Designing a minibinder for DNA polymerase III subunit alpha

The target is DNA polymerase III subunit alpha from Bacteroidota.

Target sequence: MAGLLVTLKYVRTVKKQIMHFAAFLDDTGEFFDSTHFPDTLQKYPFRGNGVYLLYGKIVEEFGFPSLEVERMLKLPMKADPRAK

Starting binder: DLAFRLRLKSNFIDAFAAVLNRAAQEEDDHDEVAYKRLSARIRSYYRRFNSLLRSGDTDGALRIYRDFLREFGLQ

The two are predicted to dock like this:
């Protein structure tokens, strides 16, 4: 599942580990939520704004589907010629 | 007419992101349930908005957008 990162919520667990909730906009213009547990974040950290490819399992939270992320990769974007 | 619908959707997406970012900054980072509950309410507005817009009910979609702004207030 691919999406543009819109919102990143930093959350501290009761064990004082870091996890994130994120919101993404897919290519059809729909939002989806994701949950990144501490172990996942250590292996697959966020790398700033951009488009990500996410793998995981769909869970239902408060009546809406959400992605519990198992793997994530930031997709390459067309380079801005002026950025070099 | 298509241009209007695209602008309306873009405006709601911007408002939705702004409210989510405000919630991310304001909610206690130890209370993950509070943030998730708020996010679900915000997403329910967008889902209804988008469904009405896709079905051609632009008036209905606009009402959802106004209700969302009234509840969450961006002012």
């Amino acid at each position: 599942m691919a999406g543009l990162l819109v919102t990143l919520k930093y959350v501290r667990t009761v064990k004082k580990q870091i996890m994130h909730f994120a919101a993404f906009l897919d290519d059809t213009g729909e939002f989806f939520d994701s949950t990144h547990f501490p172990d996942t974040l250590q292996k697959y950290p966020f790398r700033g704004n951009g488009v990500y490819l996410l793998y995981g399992k769909i869970v239902e939270e408060f009546g809406f589907p959400s992605l519990e992320v198992e793997r994530m990769l930031k997709l390459p974007m067309k380079a801005d010629p002026r950025a070099k | 007419d298509l241009a209007f619908r695209l602008r309306l959707k873009s405006n709601f997406i911007d408002a939705f992101a702004a409210v989510l970012n405000r919630a991310a900054q304001e909610e206690d980072d130890h209370d993950e349930v509070a943030y998730k509950r708020l996010s679900a309410r915000i997403r329910s507005y967008y889902r209804r908005f988008n469904s009405l817009l896709r079905s051609g009910d632009t008036d209905g979609a606009l009402r959802i957008y106004r209700d969302f702004l009234r509840e969450f207030g961006l002012q």

All structures and binding effects described here are computed predictions, and none has been measured.

What happens when R43Y puts an aromatic ring on the starting binder's second helix?

Prediction: A large gain. The starting design has no reliable placement on the target, whereas Y43 rests against target F31, F32 and D33 and hydrogen-bonds to the F32 backbone. A ring with a hydroxyl probably suits this partly aromatic strand better than a flexible, charged arginine. This variant becomes the reference, the design that further mutations are made in and compared with.

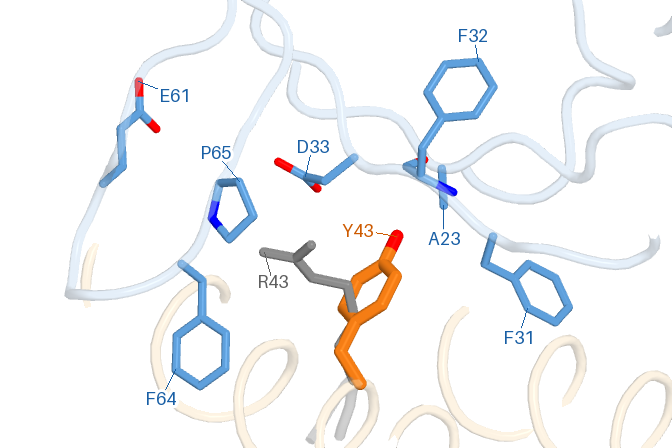
R43Y near target F31, F32, D33 and F64, with the old side chain gray, the new one orange and target residues blue. In every panel, a dashed line is a polar contact in that particular model; only those that persist from model to model count as bonds in the text.

Does a longer side chain on the same helix, A40M, make a difference?

Prediction: The mutation is tolerated, with no clear change. Alanine touches target F64, and methionine reaches F62 as well, but the extra contact brings no evident benefit. The reference keeps A40.

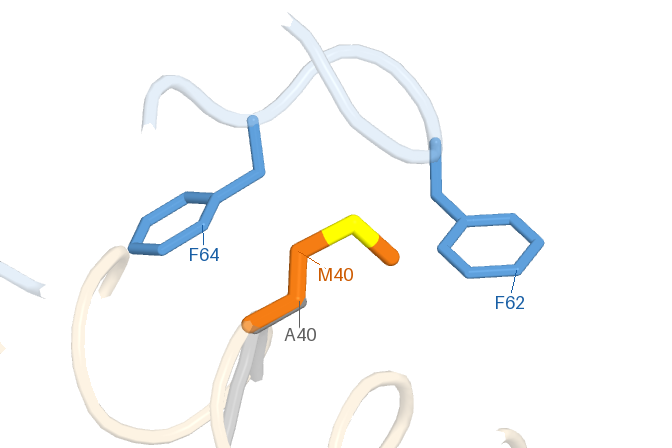
A40M beside target F62 and F64.

What about trimming a second-helix glutamate with E32A?

Prediction: Binding is expected to improve. Glutamate lies against target V11 and F21, while alanine touches only F21. Removing a charge from these nonpolar neighbours may be worth more than the lost contact. E32A is carried forward.

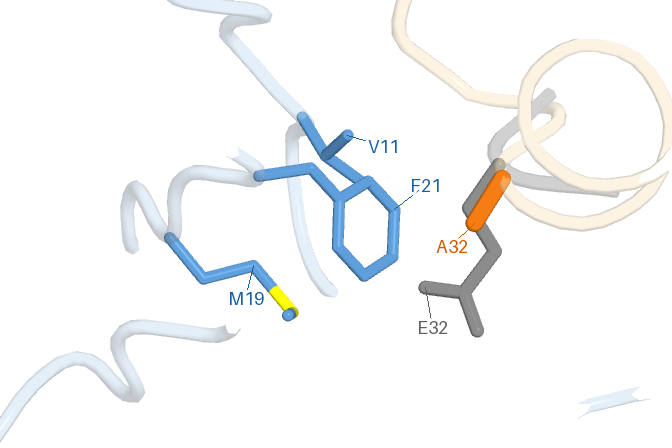
E32A with target V11, M19 and F21.

How does the first helix respond to A24D?

Prediction: The mutation is very damaging. Alanine sits against target K9 and hydrogen-bonds to it through the binder backbone. With aspartate, no dependable complex emerges. Despite the nearby positive charge, the site may lack room for a larger side chain.

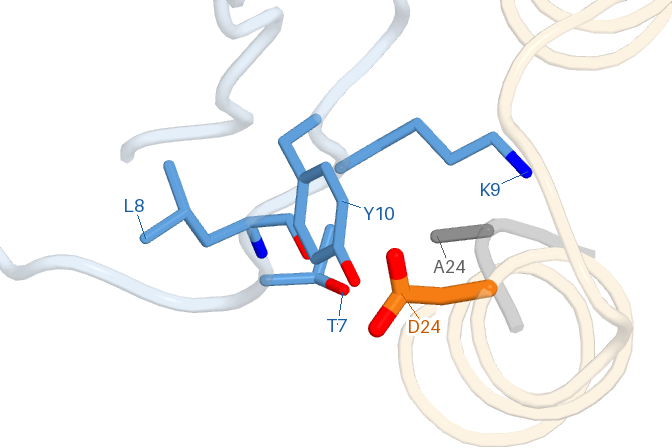
A24D beside target T7, L8, K9 and Y10.

What follows when Y35F removes a hydroxyl from the second helix?

Prediction: A loss. Both rings lie against target K9 and F21, so the contacts do not explain the preference for tyrosine.

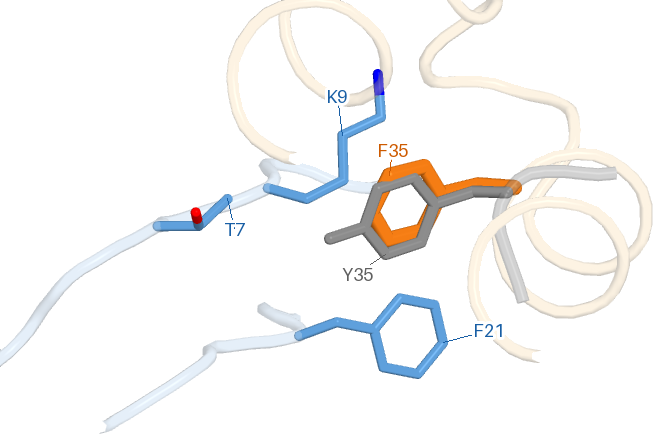
Y35F with target T7, K9 and F21.

What if Y43M exchanges the ring for a flexible, nonpolar chain?

Prediction: This is expected to impair binding. Methionine still touches target F31 and D33, but gives up packing with F32 and F64 and the hydrogen bond to the F32 backbone. Binder K36 also stops packing against target E61. Tyrosine's breadth and polar tip both seem useful here.

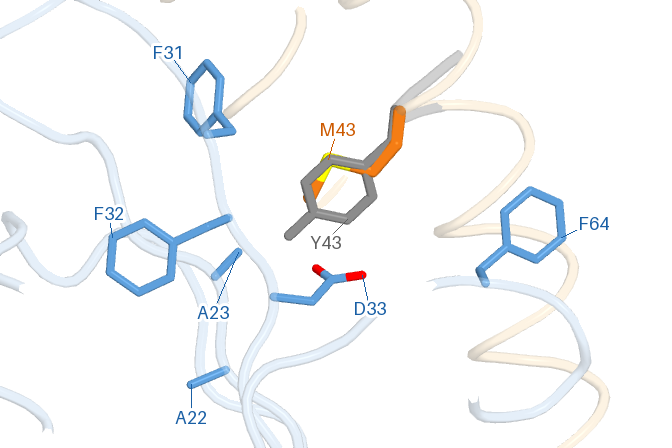
Y43M among target F31, F32, D33 and F64.

How does D29Y fare in the loop between the binder's first two helices?

Prediction: It is harmful. Aspartate forms a salt bridge with target K9, and its backbone hydrogen-bonds to that of target R12. Tyrosine replaces these with a backbone hydrogen bond to target K9. Binder E27, H30 and K36 also lose contacts, suggesting that the loop shifts unfavorably.

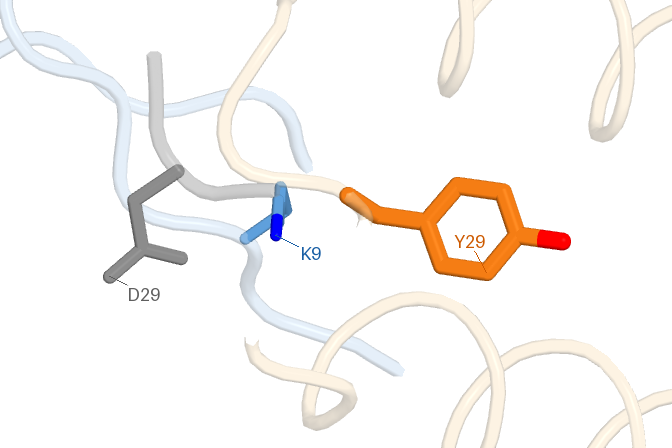
D29Y near target K9, with the old binder laid onto the new pose.

The binder has its own K9, on the first helix. What does K9I do?

Prediction: A large loss results. Lysine rests against target G29, and the isoleucine variant has no convincing docked position. A shorter, branched, uncharged side chain may fit poorly there, though this contact hardly explains so large an effect.

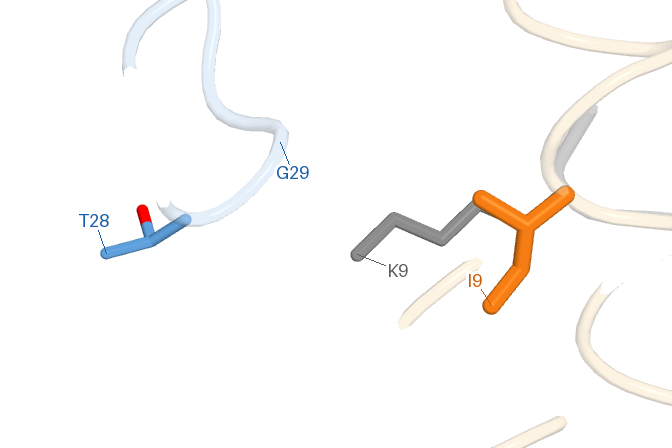
Binder K9I beside target T28 and G29.

What comes of pairing F16Y on the first helix with Y35D on the second?

Prediction: The pair is strongly damaging. In the reference, F16 meets target F31, and Y35 meets target K9 and F21. The variant cannot be placed reliably. Both mutations add polarity at packing sites, and either could be responsible.

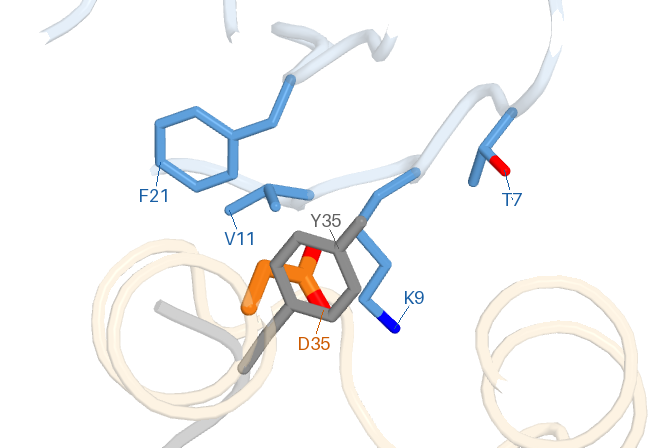
Y35D near target T7, K9, V11 and F21, with the variant laid onto the earlier design's pose.

Back in the loop, what is the effect of E27I together with D28P?

Prediction: A gain. Binder position 27 keeps its backbone hydrogen bond to target K9, and position 28 still only grazes that lysine. Elsewhere, binder Y43 gains a hydrogen bond to target D33, while binder H30 leaves target R12. Proline may stiffen the loop, or shedding negative charge may help, but the two mutations cannot be separated. Both enter the reference.

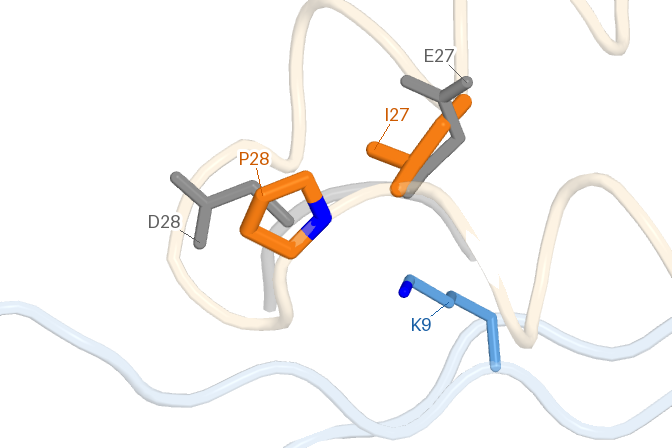
E27I and D28P beside target K9.

What happens if L20Y places a ring on the first helix?

Prediction: Modelled binding is greatly impaired. Like leucine, tyrosine touches target T7, and it adds packing with target A23 and a hydrogen bond to target D33. The second helix also gains contacts with target F64 and S66. However, binder K36 loses its salt bridge and packing with target E61, and binder Y43 comes off target F31. The displaced interactions appear to matter more than the new ones.

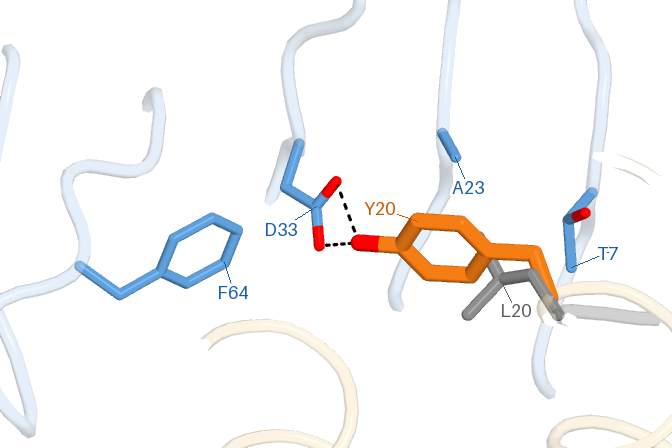
L20Y with target T7, A23, D33 and F64.

How do A24W and D29R behave in combination?

Prediction: They bring a large loss. In the reference, A24 contacts target K9, while D29 lies against target Y10 and bonds to the target R12 backbone. The variant has no trustworthy bound arrangement. Crowding at position 24 would agree with A24D, but the charge reversal at 29 may also contribute.

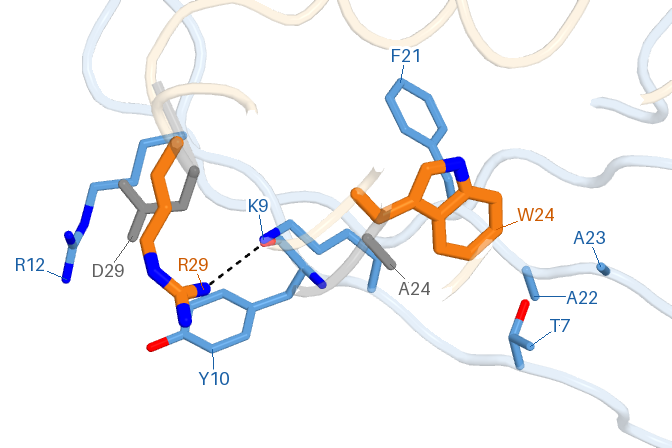
A24W and D29R near target K9, Y10, R12 and F21.

And what about binder K9Y on the first helix with Y46L on the second?

Prediction: Together they are very harmful. Y9 keeps lysine's contact with target G29 and adds a hydrogen bond to its backbone. L46 stays against target F31 but loses tyrosine's bond to that same G29 backbone. Binder A40 gains contact with target F64, while binder I13 leaves target L25 and binder Y43 loses its bond to target D33. This variant alone cannot apportion the loss.

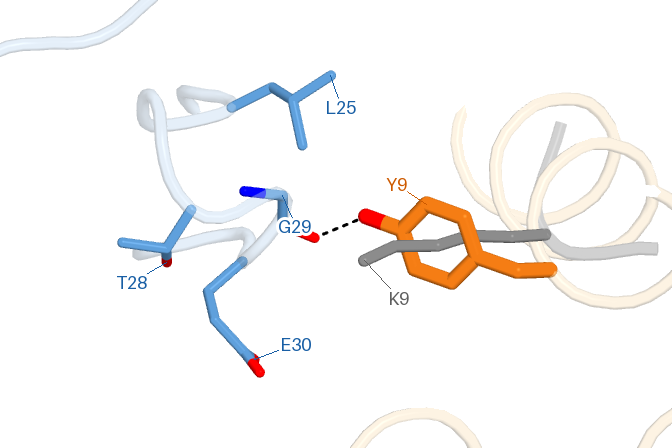
Binder K9Y with target L25, T28, G29 and E30.

What if F16M swaps a first-helix ring for a flexible chain?

Prediction: The mutation is advantageous. Methionine keeps phenylalanine's contact with target F31. Binder L20 now reaches F31 too, and binder Y43 trades packing with target F32 for target A23. A more pliable side chain may let its neighbours settle around F31. The reference takes on F16M.

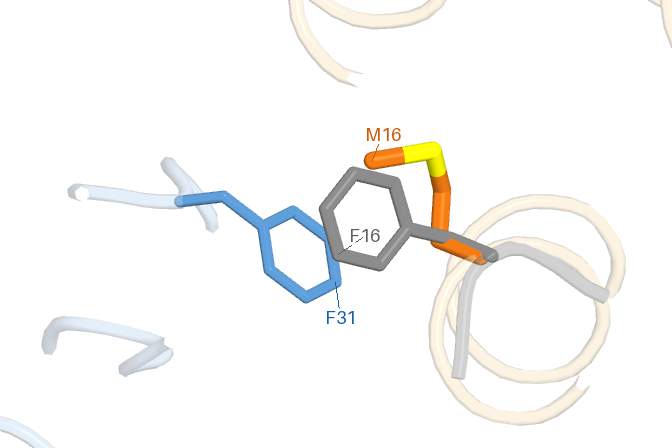
F16M against target F31.

Does combining N21T on the first helix with D29M in the loop change anything?

Prediction: The pair is harmless but brings no clear gain. T21 keeps the hydrogen bond to target T7, yet loses asparagine's packing there and its bond to the target V6 backbone. M29 preserves the contacts with target Y10 and R12 and adds V11. Binder I27 and A32 gain packing, while binder L20 leaves target T7. These changes may cancel, and the reference stays as it is.

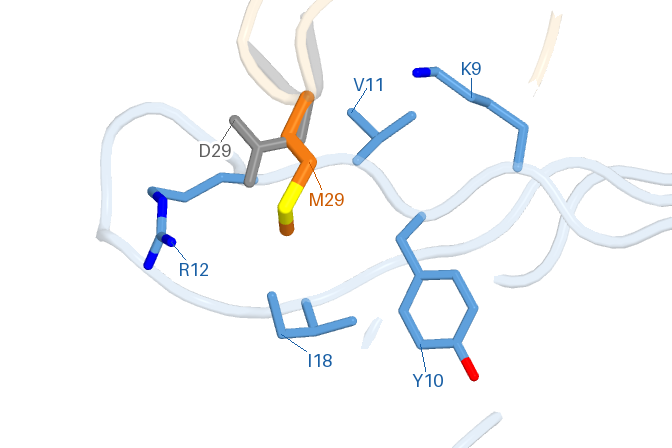
D29M near target K9, Y10, V11 and R12.

How does the first helix take a larger nonpolar residue, I13F?

Prediction: A large loss. Phenylalanine retains isoleucine's contacts with target L25 and F31 and also reaches V6. The contacts do not account for the outcome, although the rigid ring may strain the fit.

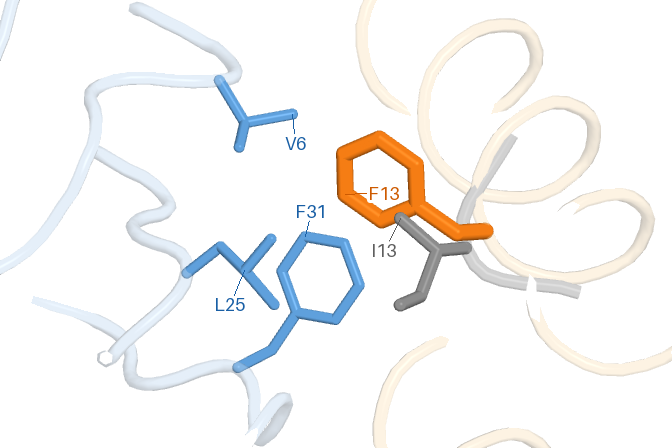
I13F among target V6, L25 and F31.

What does Y46L do by itself?

Prediction: It is highly damaging. Leucine still touches target F31 but cannot supply tyrosine's hydrogen bond to the target G29 backbone. That bond, perhaps along with the ring that positions it, appears important. Y46L could therefore explain the loss seen when it is paired with K9Y.

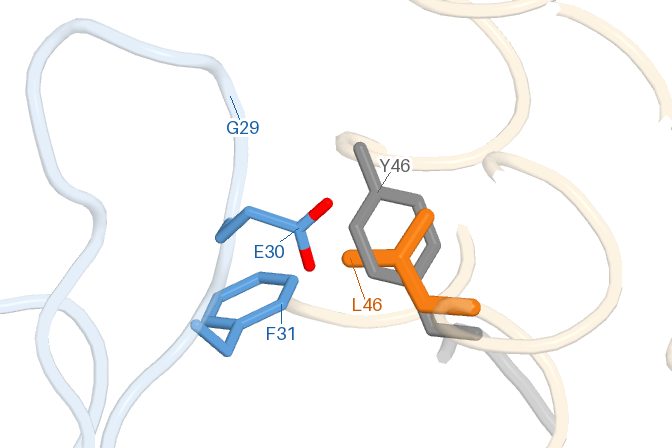
Y46L with target G29, E30 and F31.

What about a nonpolar replacement for a first-helix alanine, A24L?

Prediction: Binding is expected to suffer greatly. Alanine nestles against target K9 with its backbone hydrogen-bonded, whereas the leucine variant yields no credible complex. Since both aspartate and leucine are very damaging here, size is the likeliest constraint.

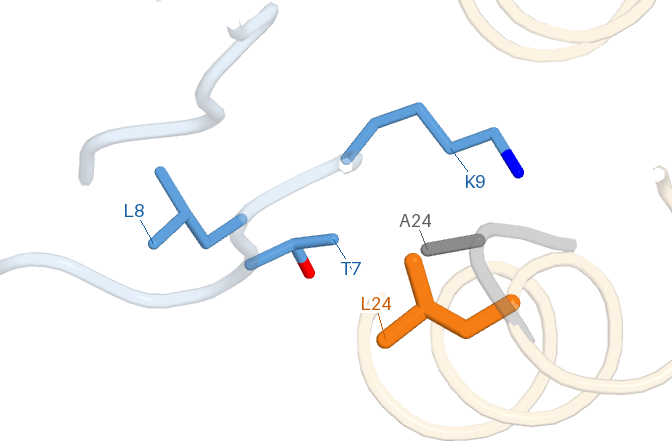
A24L near target T7, L8 and K9, with the variant laid onto the earlier design's pose.

The best design of the series carries F16M, E27I, D28P, E32A and R43Y. It has a confidently modelled interface and shows a large predicted gain over the start.

Final binder: DLAFRLRLKSNFIDAMAAVLNRAAQEIPDHDAVAYKRLSARIYSYYRRFNSLLRSGDTDGALRIYRDFLREFGLQ

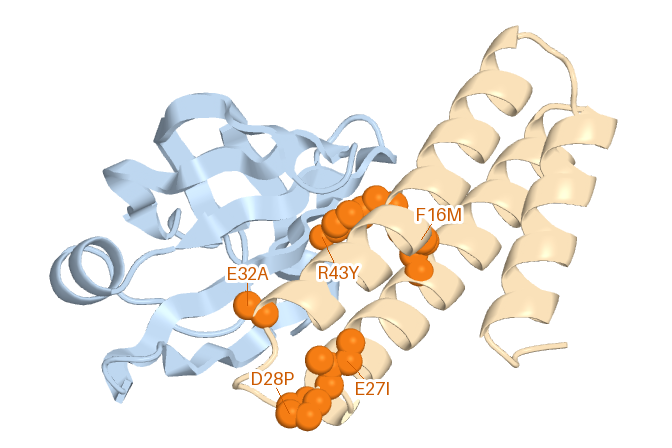
The final complex, with the target pale blue, the binder pale orange and the side chains that differ from the start as orange spheres.

The predictions favor a binder that surrounds target F31 with well-fitted side chains: isoleucine at 13, methionine at 16, leucine at 20 and tyrosines at 43 and 46. The tyrosines combine packing with hydrogen bonds, Y43 to target D33 and Y46 to the target G29 backbone. Around target K9 and F21, the preferred binder residues are alanine at 24 and 32 and tyrosine at 35. The favored loop carries I27 and P28 together and keeps the backbone bond from position 29 to target R12. Lysines appear worth keeping at binder position 9, against target G29, and at 36, which forms salt bridges with target D33 and E61, although 36 is never mutated here.

The predictions disfavor larger residues at binder position 24, the aromatic replacements tried at 13, 20 and 29, and giving up tyrosine at 35, 43 or 46. Added contacts alone are a poor guide on this target, especially when they displace existing ones.